# Mutating a minibinder against a fatty acid kinase subunit A-like domain

The target was a bacterial protein containing a fatty acid kinase subunit A-like middle domain, and the sequence used may cover only one domain. The site comprised an exposed strand edge, the adjoining sheet face and an acidic helix.

Target sequence: MGVNSIDAEDDQFAYRYDTQLLIDRRDKDLDEDEISDYITENFEGNSLIAAGDEDLVKIHFHTNEPWKVLEYCNTVGEIYDIVVEDMIRQSNGLQG

Starting binder, 63 residues: KRIKVIIEFPDNGGEREKVTVESEDESKEELVEELKEKLSQVEGVDEEFIKYLLKLLMDFLDF

In silico complex, binder last:
């Protein structure tokens, strides 16, 4: 006998995945303003942090579609140190 | 070397707020303090959300 629903506070995670990554420059200088604007304009999410310079940018973003963000970032530069965490599972004591 | 940090979030009214800080000396602590000061000047944002963003930033910048 279990409860199928997560408590009401889990709905506060409107954007389920905590997505973080590094982007190394390939050919063109990185532009944090361009990257951040593209992400926020094209992908649903919250809590964007973009930090770096023309050679290296670190991204943090809460989103329901992390694969889309990663795909875009991969068109921008070489992505690595990729971490995607499921905040809803973590809030329930699971690995996420 | 100059480092730029951009934080973007919706305020209580749903408008997108964008805060940018640049630092030449690369002191992460000074960068965070400047960002904290700018974030505190943004109206219509919960103080608790600002604290959350700052904690995220400190962890994110490896402090």
């Amino acid at each position: 006998m279990g409860v199928n629903s997560i408590d009401a506070e889990d709905d506060q995670f409107a954007y389920r995945y905590d997505t973080q990554l590094l982007i190394d420059r390939r050919d063109k200088d990185l532009d944090e303003d361009e990257i951040s604007d593209y992400i926020t304009e094209n992908f649903e999410g919250n809590s964007l942090i973009a930090a770096g310079d023309e050679d290296l940018v670190k991204i943090h973003f809460h989103t329901n579609e992390p694969w889309k963000v990663l795909e875009y970032c991969n068109t921008v530069g070489e992505i690595y140190d990729i971490v995607v965490e499921d905040m809803i599972r973590q809030s329930n004591g699971l690995q996420g | 070397k100059r480092i730029k940090v951009i934080i973007e979030f919706p305020d209580n009214g749903g408008e997108r707020e964008k805060v940018t800080v640049e630092s030449e000396d690369e002191s992460k602590e000074e960068l965070v303090e400047e960002l904290k000061e700018k974030l505190s000047q943004v109206e219509g944002v919960d103080e608790e959300f600002i604290k959350y963003l700052l904690k995220l930033l400190m962890d994110f910048l490896d402090f």

The binder's first strand paired with the target strand running from L48 to G52, while its second helix lay across the sheet. Every structure and binding outcome described here was computed, and none was measured. Each trial mutated the baseline, meaning the best design up to that point.

## Trial 1: R2T and F60I

Binder R2, in the first strand, grazed target G52 and D53, while F60, in the second helix, rested on target I49, A51, K58, I59 and H60. The pair was predicted to leave binding about unchanged, so the baseline stayed. T2 remained peripheral, and I60 reached only target A51 and K58. The contacts did not explain why this smaller footprint was tolerated.

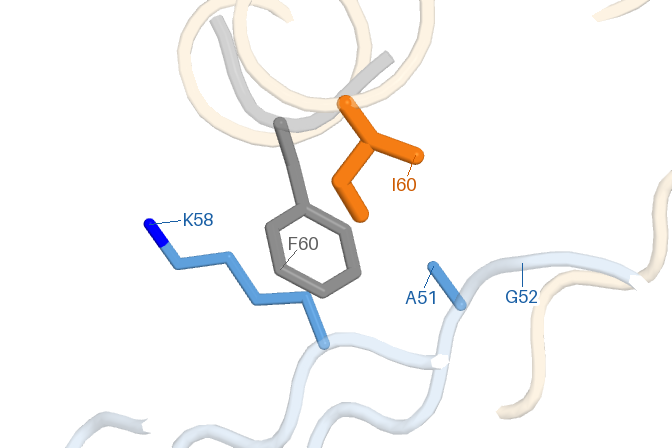
F60I near target A51 and K58, with the old binder overlaid on the new pose, the old side chain gray, the new one orange and target residues blue. Here and below, any dashes link polar atoms that lie close in one sampled model; a bond that most other predictions lack is treated as absent in the text.

## Trial 2: K4Q and I6L

In the first strand, binder K4 formed a salt bridge with target D33, and I6 lay against target E32, D33 and S36. These mutations were predicted to diminish binding and were dropped. The pose shifted: the backbone partner of position 4 changed from target G52 to A50, and that of position 6 from A50 to L48. This slip in strand register probably did the harm, though either mutation could have caused it.

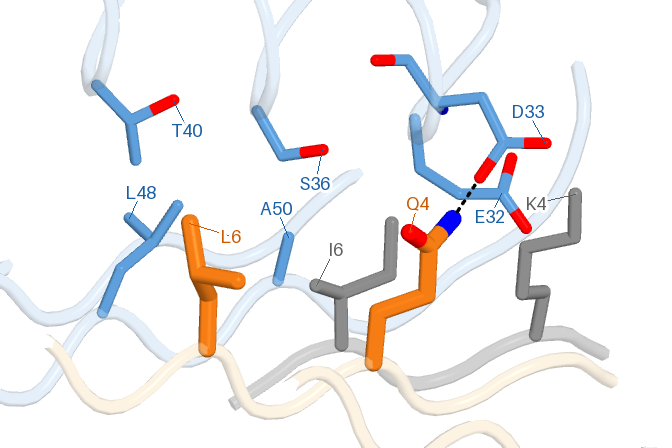
K4Q and I6L near target D33, T40, L48 and A50, with the old binder overlaid on the new pose.

## Trial 3: P10I

Binder P10, late in the first strand, touched target N46. Isoleucine here was predicted to boost binding and entered the baseline. I10 kept the contact and added a backbone hydrogen bond to N46, while binder R16 reached target T40 and binder L53 met target S47. Proline lacks a backbone NH and suits strands poorly, so replacing it plausibly extended the pairing.

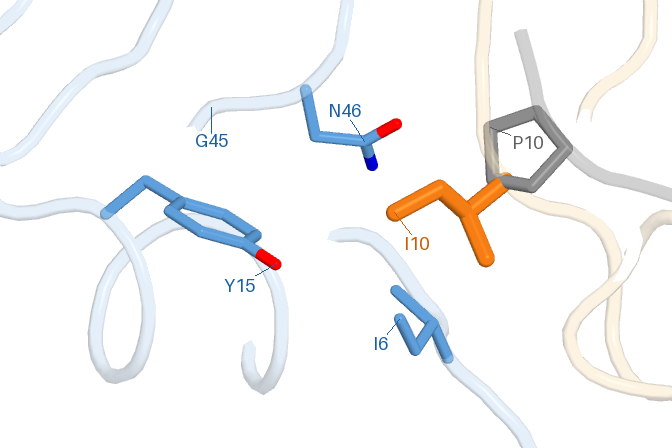
P10I beside target Y15, G45 and N46.

## Trial 4: K4R and F49Q

Binder K4 leaned on target E32 and paired with D33; F49, in the second helix, touched target D7. A boost in binding was predicted, and both mutations were carried forward. R4 formed salt bridges with both E32 and D33, whereas Q49 only brushed target I6. Arginine suits an acidic patch, but the gain could equally have come from removing a hydrophobic ring beside an aspartate.

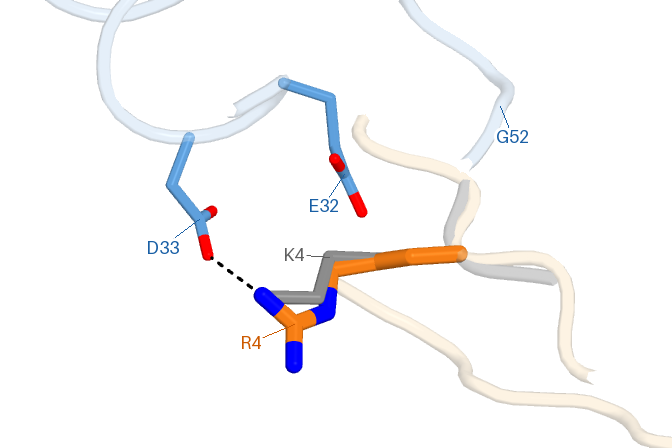
K4R with target E32, D33 and G52.

## Trial 5: F60Q and F63E

Binder F60 covered the sheet around target I49, and the terminal F63 lay against target K58. Replacing both rings was predicted to diminish binding, and the baseline stood. Q60 hydrogen-bonded to target K58 but lost A51, I59 and H60, while E63 found no lasting partner. Lost hydrophobic packing was the likely cost, although the two positions were not separated.

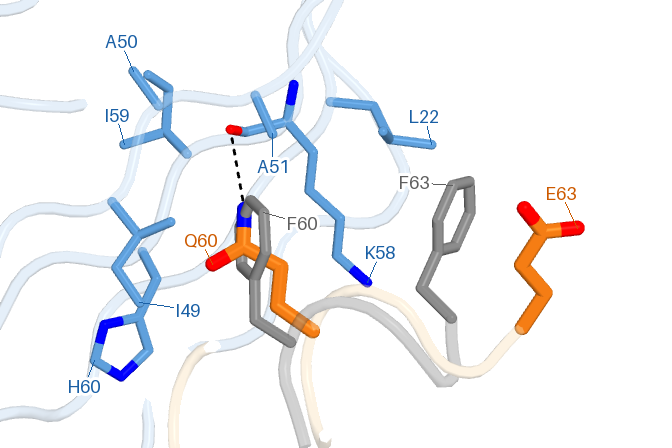
F60Q and F63E near target I49, A51, K58 and H60.

## Trial 6: E8Q and F63N

Binder E8, in the first strand, hydrogen-bonded to target T40 but sat near the like charge of D37; F63 still rested on target K58. Together the mutations were predicted to boost binding, giving a new baseline. Q8 hydrogen-bonded to target S36, D37 and T40, while N63 scarcely reached K58. Trading repulsion for hydrogen bonds was a plausible explanation, though F63N may also have contributed.

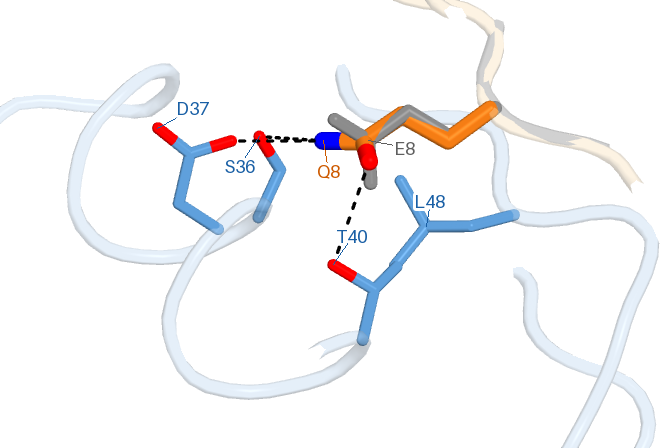
E8Q among target S36, D37, T40 and L48.

## Trial 7: Q49A and F60Q

Binder Q49 had no stable contact, whereas F60 spanned target I49 to A51 and K58 to H60. The prediction was for diminished binding, so neither mutation was kept. A49 touched target I6, but Q60 retained only target I49 and K58. The resemblance to trial 5 pointed toward loss of the ring, without isolating it.

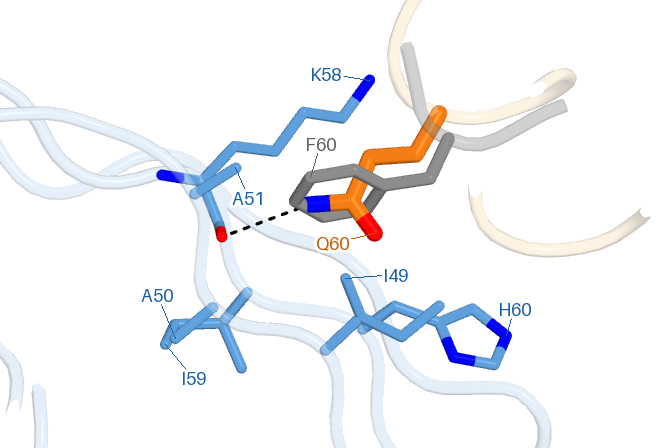
F60Q over target I49, A51, K58 and H60.

## Trial 8: K1S

At the binder's N-terminus, K1 formed a salt bridge with target D53. Serine was predicted to make little difference to binding and was not adopted. S1 had no persistent contact, and binder R4 lost a salt bridge it had by then formed with target D31. Such pairs may be worth little when water can compete for them.

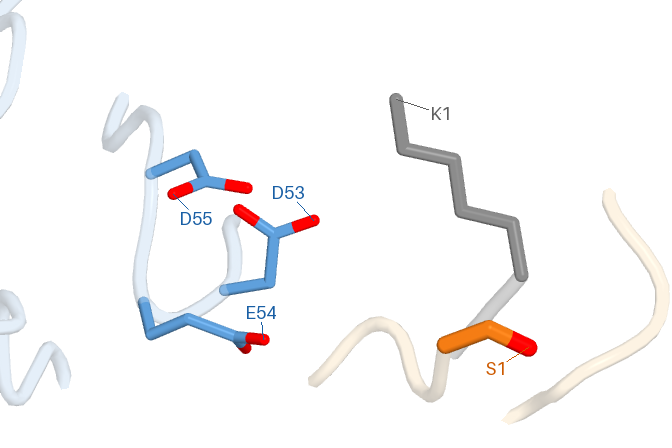
K1S beside target D53, E54 and D55.

## Trial 9: I3N and F60I

Binder I3, in the first strand, skimmed target A51 and G52, and F60 covered its patch of sheet. This combination was predicted to diminish binding sharply and was discarded. N3 stayed marginal, while I60 held target I49, K58 and H60 but lost A50, A51 and I59. Since F60I had been tolerated in trial 1, asparagine's poor fit to a strand, or the altered baseline, may have mattered.

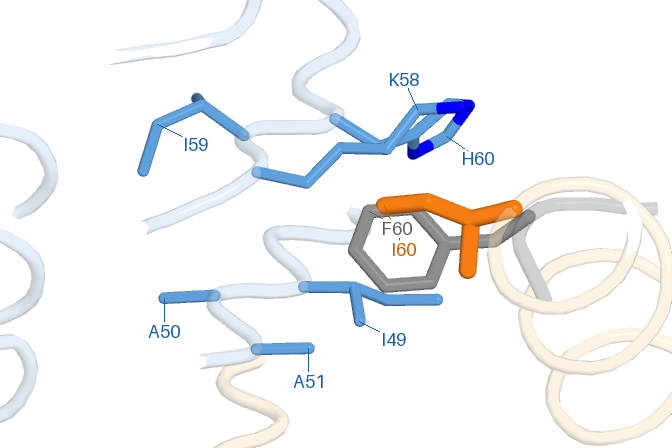
F60I over target I49, A51, K58 and H60.

## Trial 10: K1S and D46S

Binder K1 paired with target D53, and the binder loop residue D46 hydrogen-bonded to target N4. Predicted binding held roughly level, leaving the baseline in place. S1 only grazed D53, and S46 made no steady contact. Neither polar interaction appeared essential.

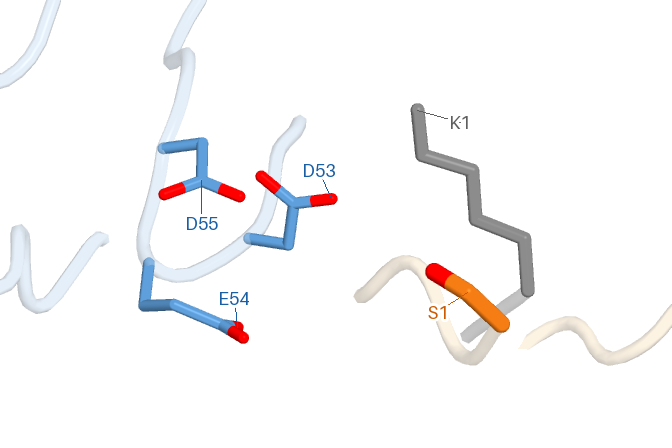
K1S next to target D53, E54 and D55.

## Trial 11: L56Y and F60L

On the second helix, binder L56 touched target H62, one turn from F60 on the sheet. Binding was predicted to diminish, and both mutations were set aside. Y56 reached target H60 as well as H62, but L60 lost target A50 and A51. Leucine may have covered the sheet less well, or tyrosine may have been too bulky.

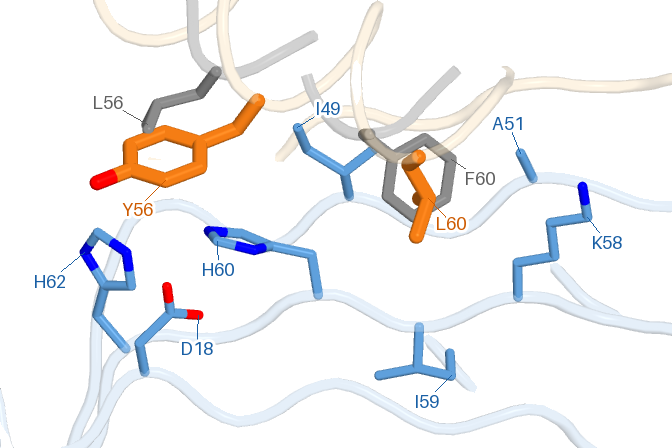
L56Y and F60L near target I49, K58, H60 and H62.

## Trial 12: M58R

Binder M58, also in the second helix, made no lasting contact with the target. Arginine was predicted neither to boost nor to diminish binding appreciably, and methionine stayed. R58 likewise found no partner, suggesting that positive charge offers little without an acidic target residue in reach.

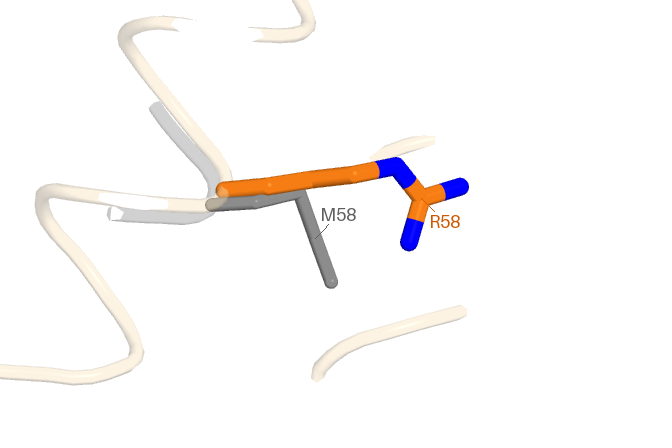
M58R, with no target residue close enough to be drawn.

## Trial 13: I6L and F9Y

In the first strand, binder I6 sat against target E32 and D33, while F9 brushed target N46 and S47. The pair was predicted to diminish binding and was not retained. L6 moved onto target D33, S36 and A50, Y9 remained peripheral, and binder R4 lost its salt bridges. As in trial 2, the strand may have preferred β-branched isoleucine, but I6L was never tested alone.

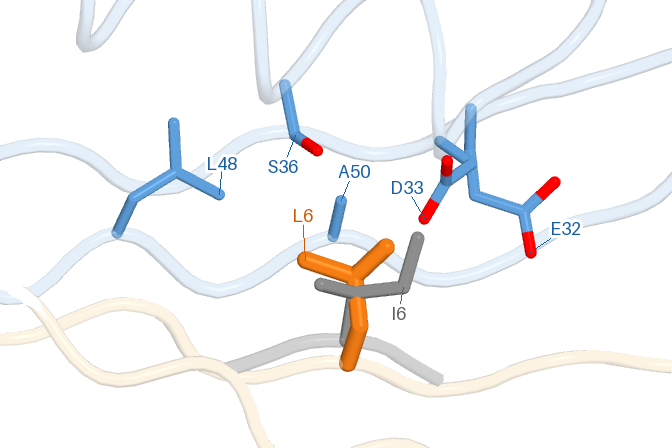
I6L among target E32, D33, S36 and A50.

## Trial 14: R2Q and R4L

Binder R2 lightly touched target G52 and D53, and R4 formed salt bridges with target D31 and E32. No clear change in binding was predicted, so the baseline remained. Q2 stayed marginal, while L4 kept the packing on E32 and the backbone bond to G52. These may have mattered more than charge at position 4.

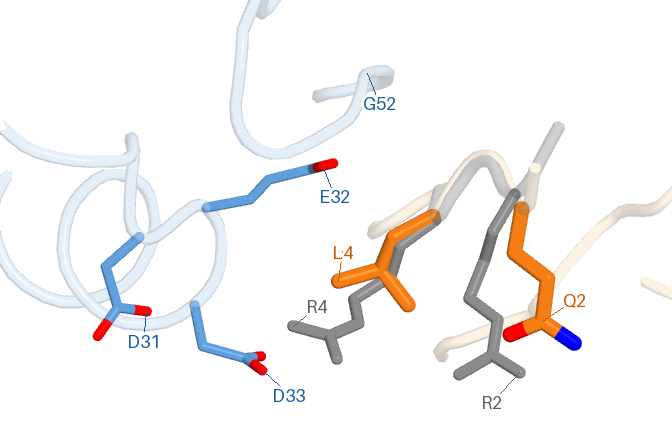
R2Q and R4L near target D31, E32, D33 and G52.

## Trial 15: F60Y

Binder F60 lay across target I49 to A51 and K58 to H60. Adding a hydroxyl to its ring was predicted to diminish binding greatly, and phenylalanine stayed. Y60 hydrogen-bonded to the backbone of target K58 but lost A50 and I59. Binder Y52 and L56 also lost their packing on target D11 and H62, respectively. The hydroxyl probably fitted poorly into this snug patch and disturbed the helix.

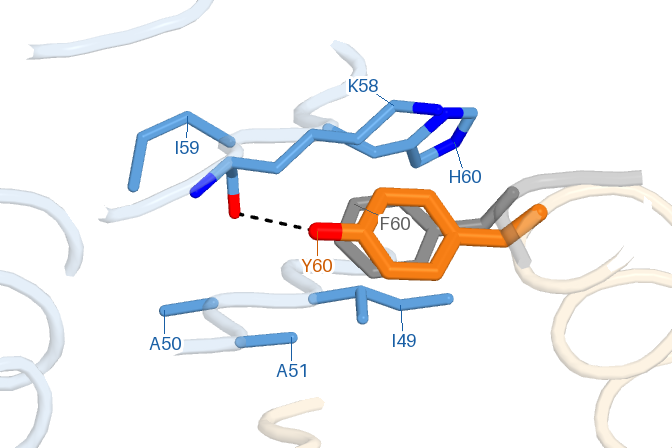
F60Y over target I49, A50, A51, K58, I59 and H60.

## Trial 16: K18Q

Binder K18, in the second strand, formed salt bridges with target D33 and D37. Glutamine left predicted binding about the same and was not carried forward. Q18 hardly reached D37, and binder R4 swapped its earlier contacts for a salt bridge with D33, perhaps compensating.

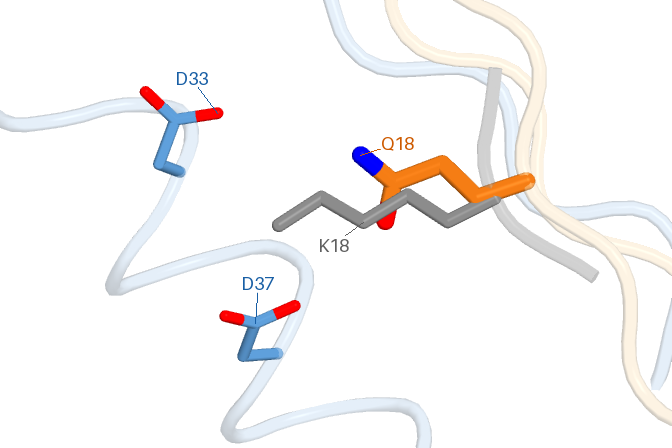
K18Q beside target D33 and D37.

## The final design

The best design came from trial 6 and carried K4R, E8Q, P10I, F49Q and F63N. Together these were predicted to boost binding greatly over the start, and the interface was modelled with confidence.

Final binder: KRIRVIIQFIDNGGEREKVTVESEDESKEELVEELKEKLSQVEGVDEEQIKYLLKLLMDFLDN

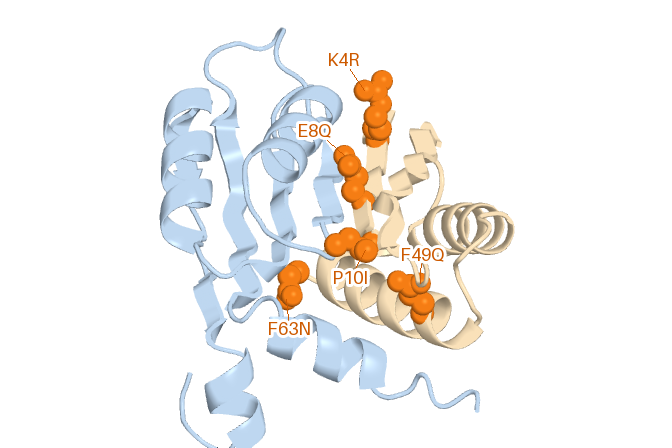
The final complex, with the target pale blue, the binder pale orange and side chains that differ from the start as orange spheres.

## What this target wants

The predictions favored a binder strand held in register, with the backbones of positions 4, 6 and 8 paired to target G52, A50 and L48. Isoleucine outperformed proline at position 10, beside target N46. Paired mutations also suggested keeping isoleucine at 6 and placing a neutral hydrogen-bonding side chain such as glutamine at 8, avoiding negative charge near target D37.

On the binder helix, the predictions favored phenylalanine at 60, covering the sheet around target I49, A51 and K58, with leucine retained at 56. Tyrosine at 60 was the clearest thing to avoid, and no design with a smaller residue there improved. Individual charged contacts at binder positions 1, 4, 18 and 46 appeared replaceable, so predicted binding seemed to rest mainly on strand pairing and a well-fitted hydrophobic ring.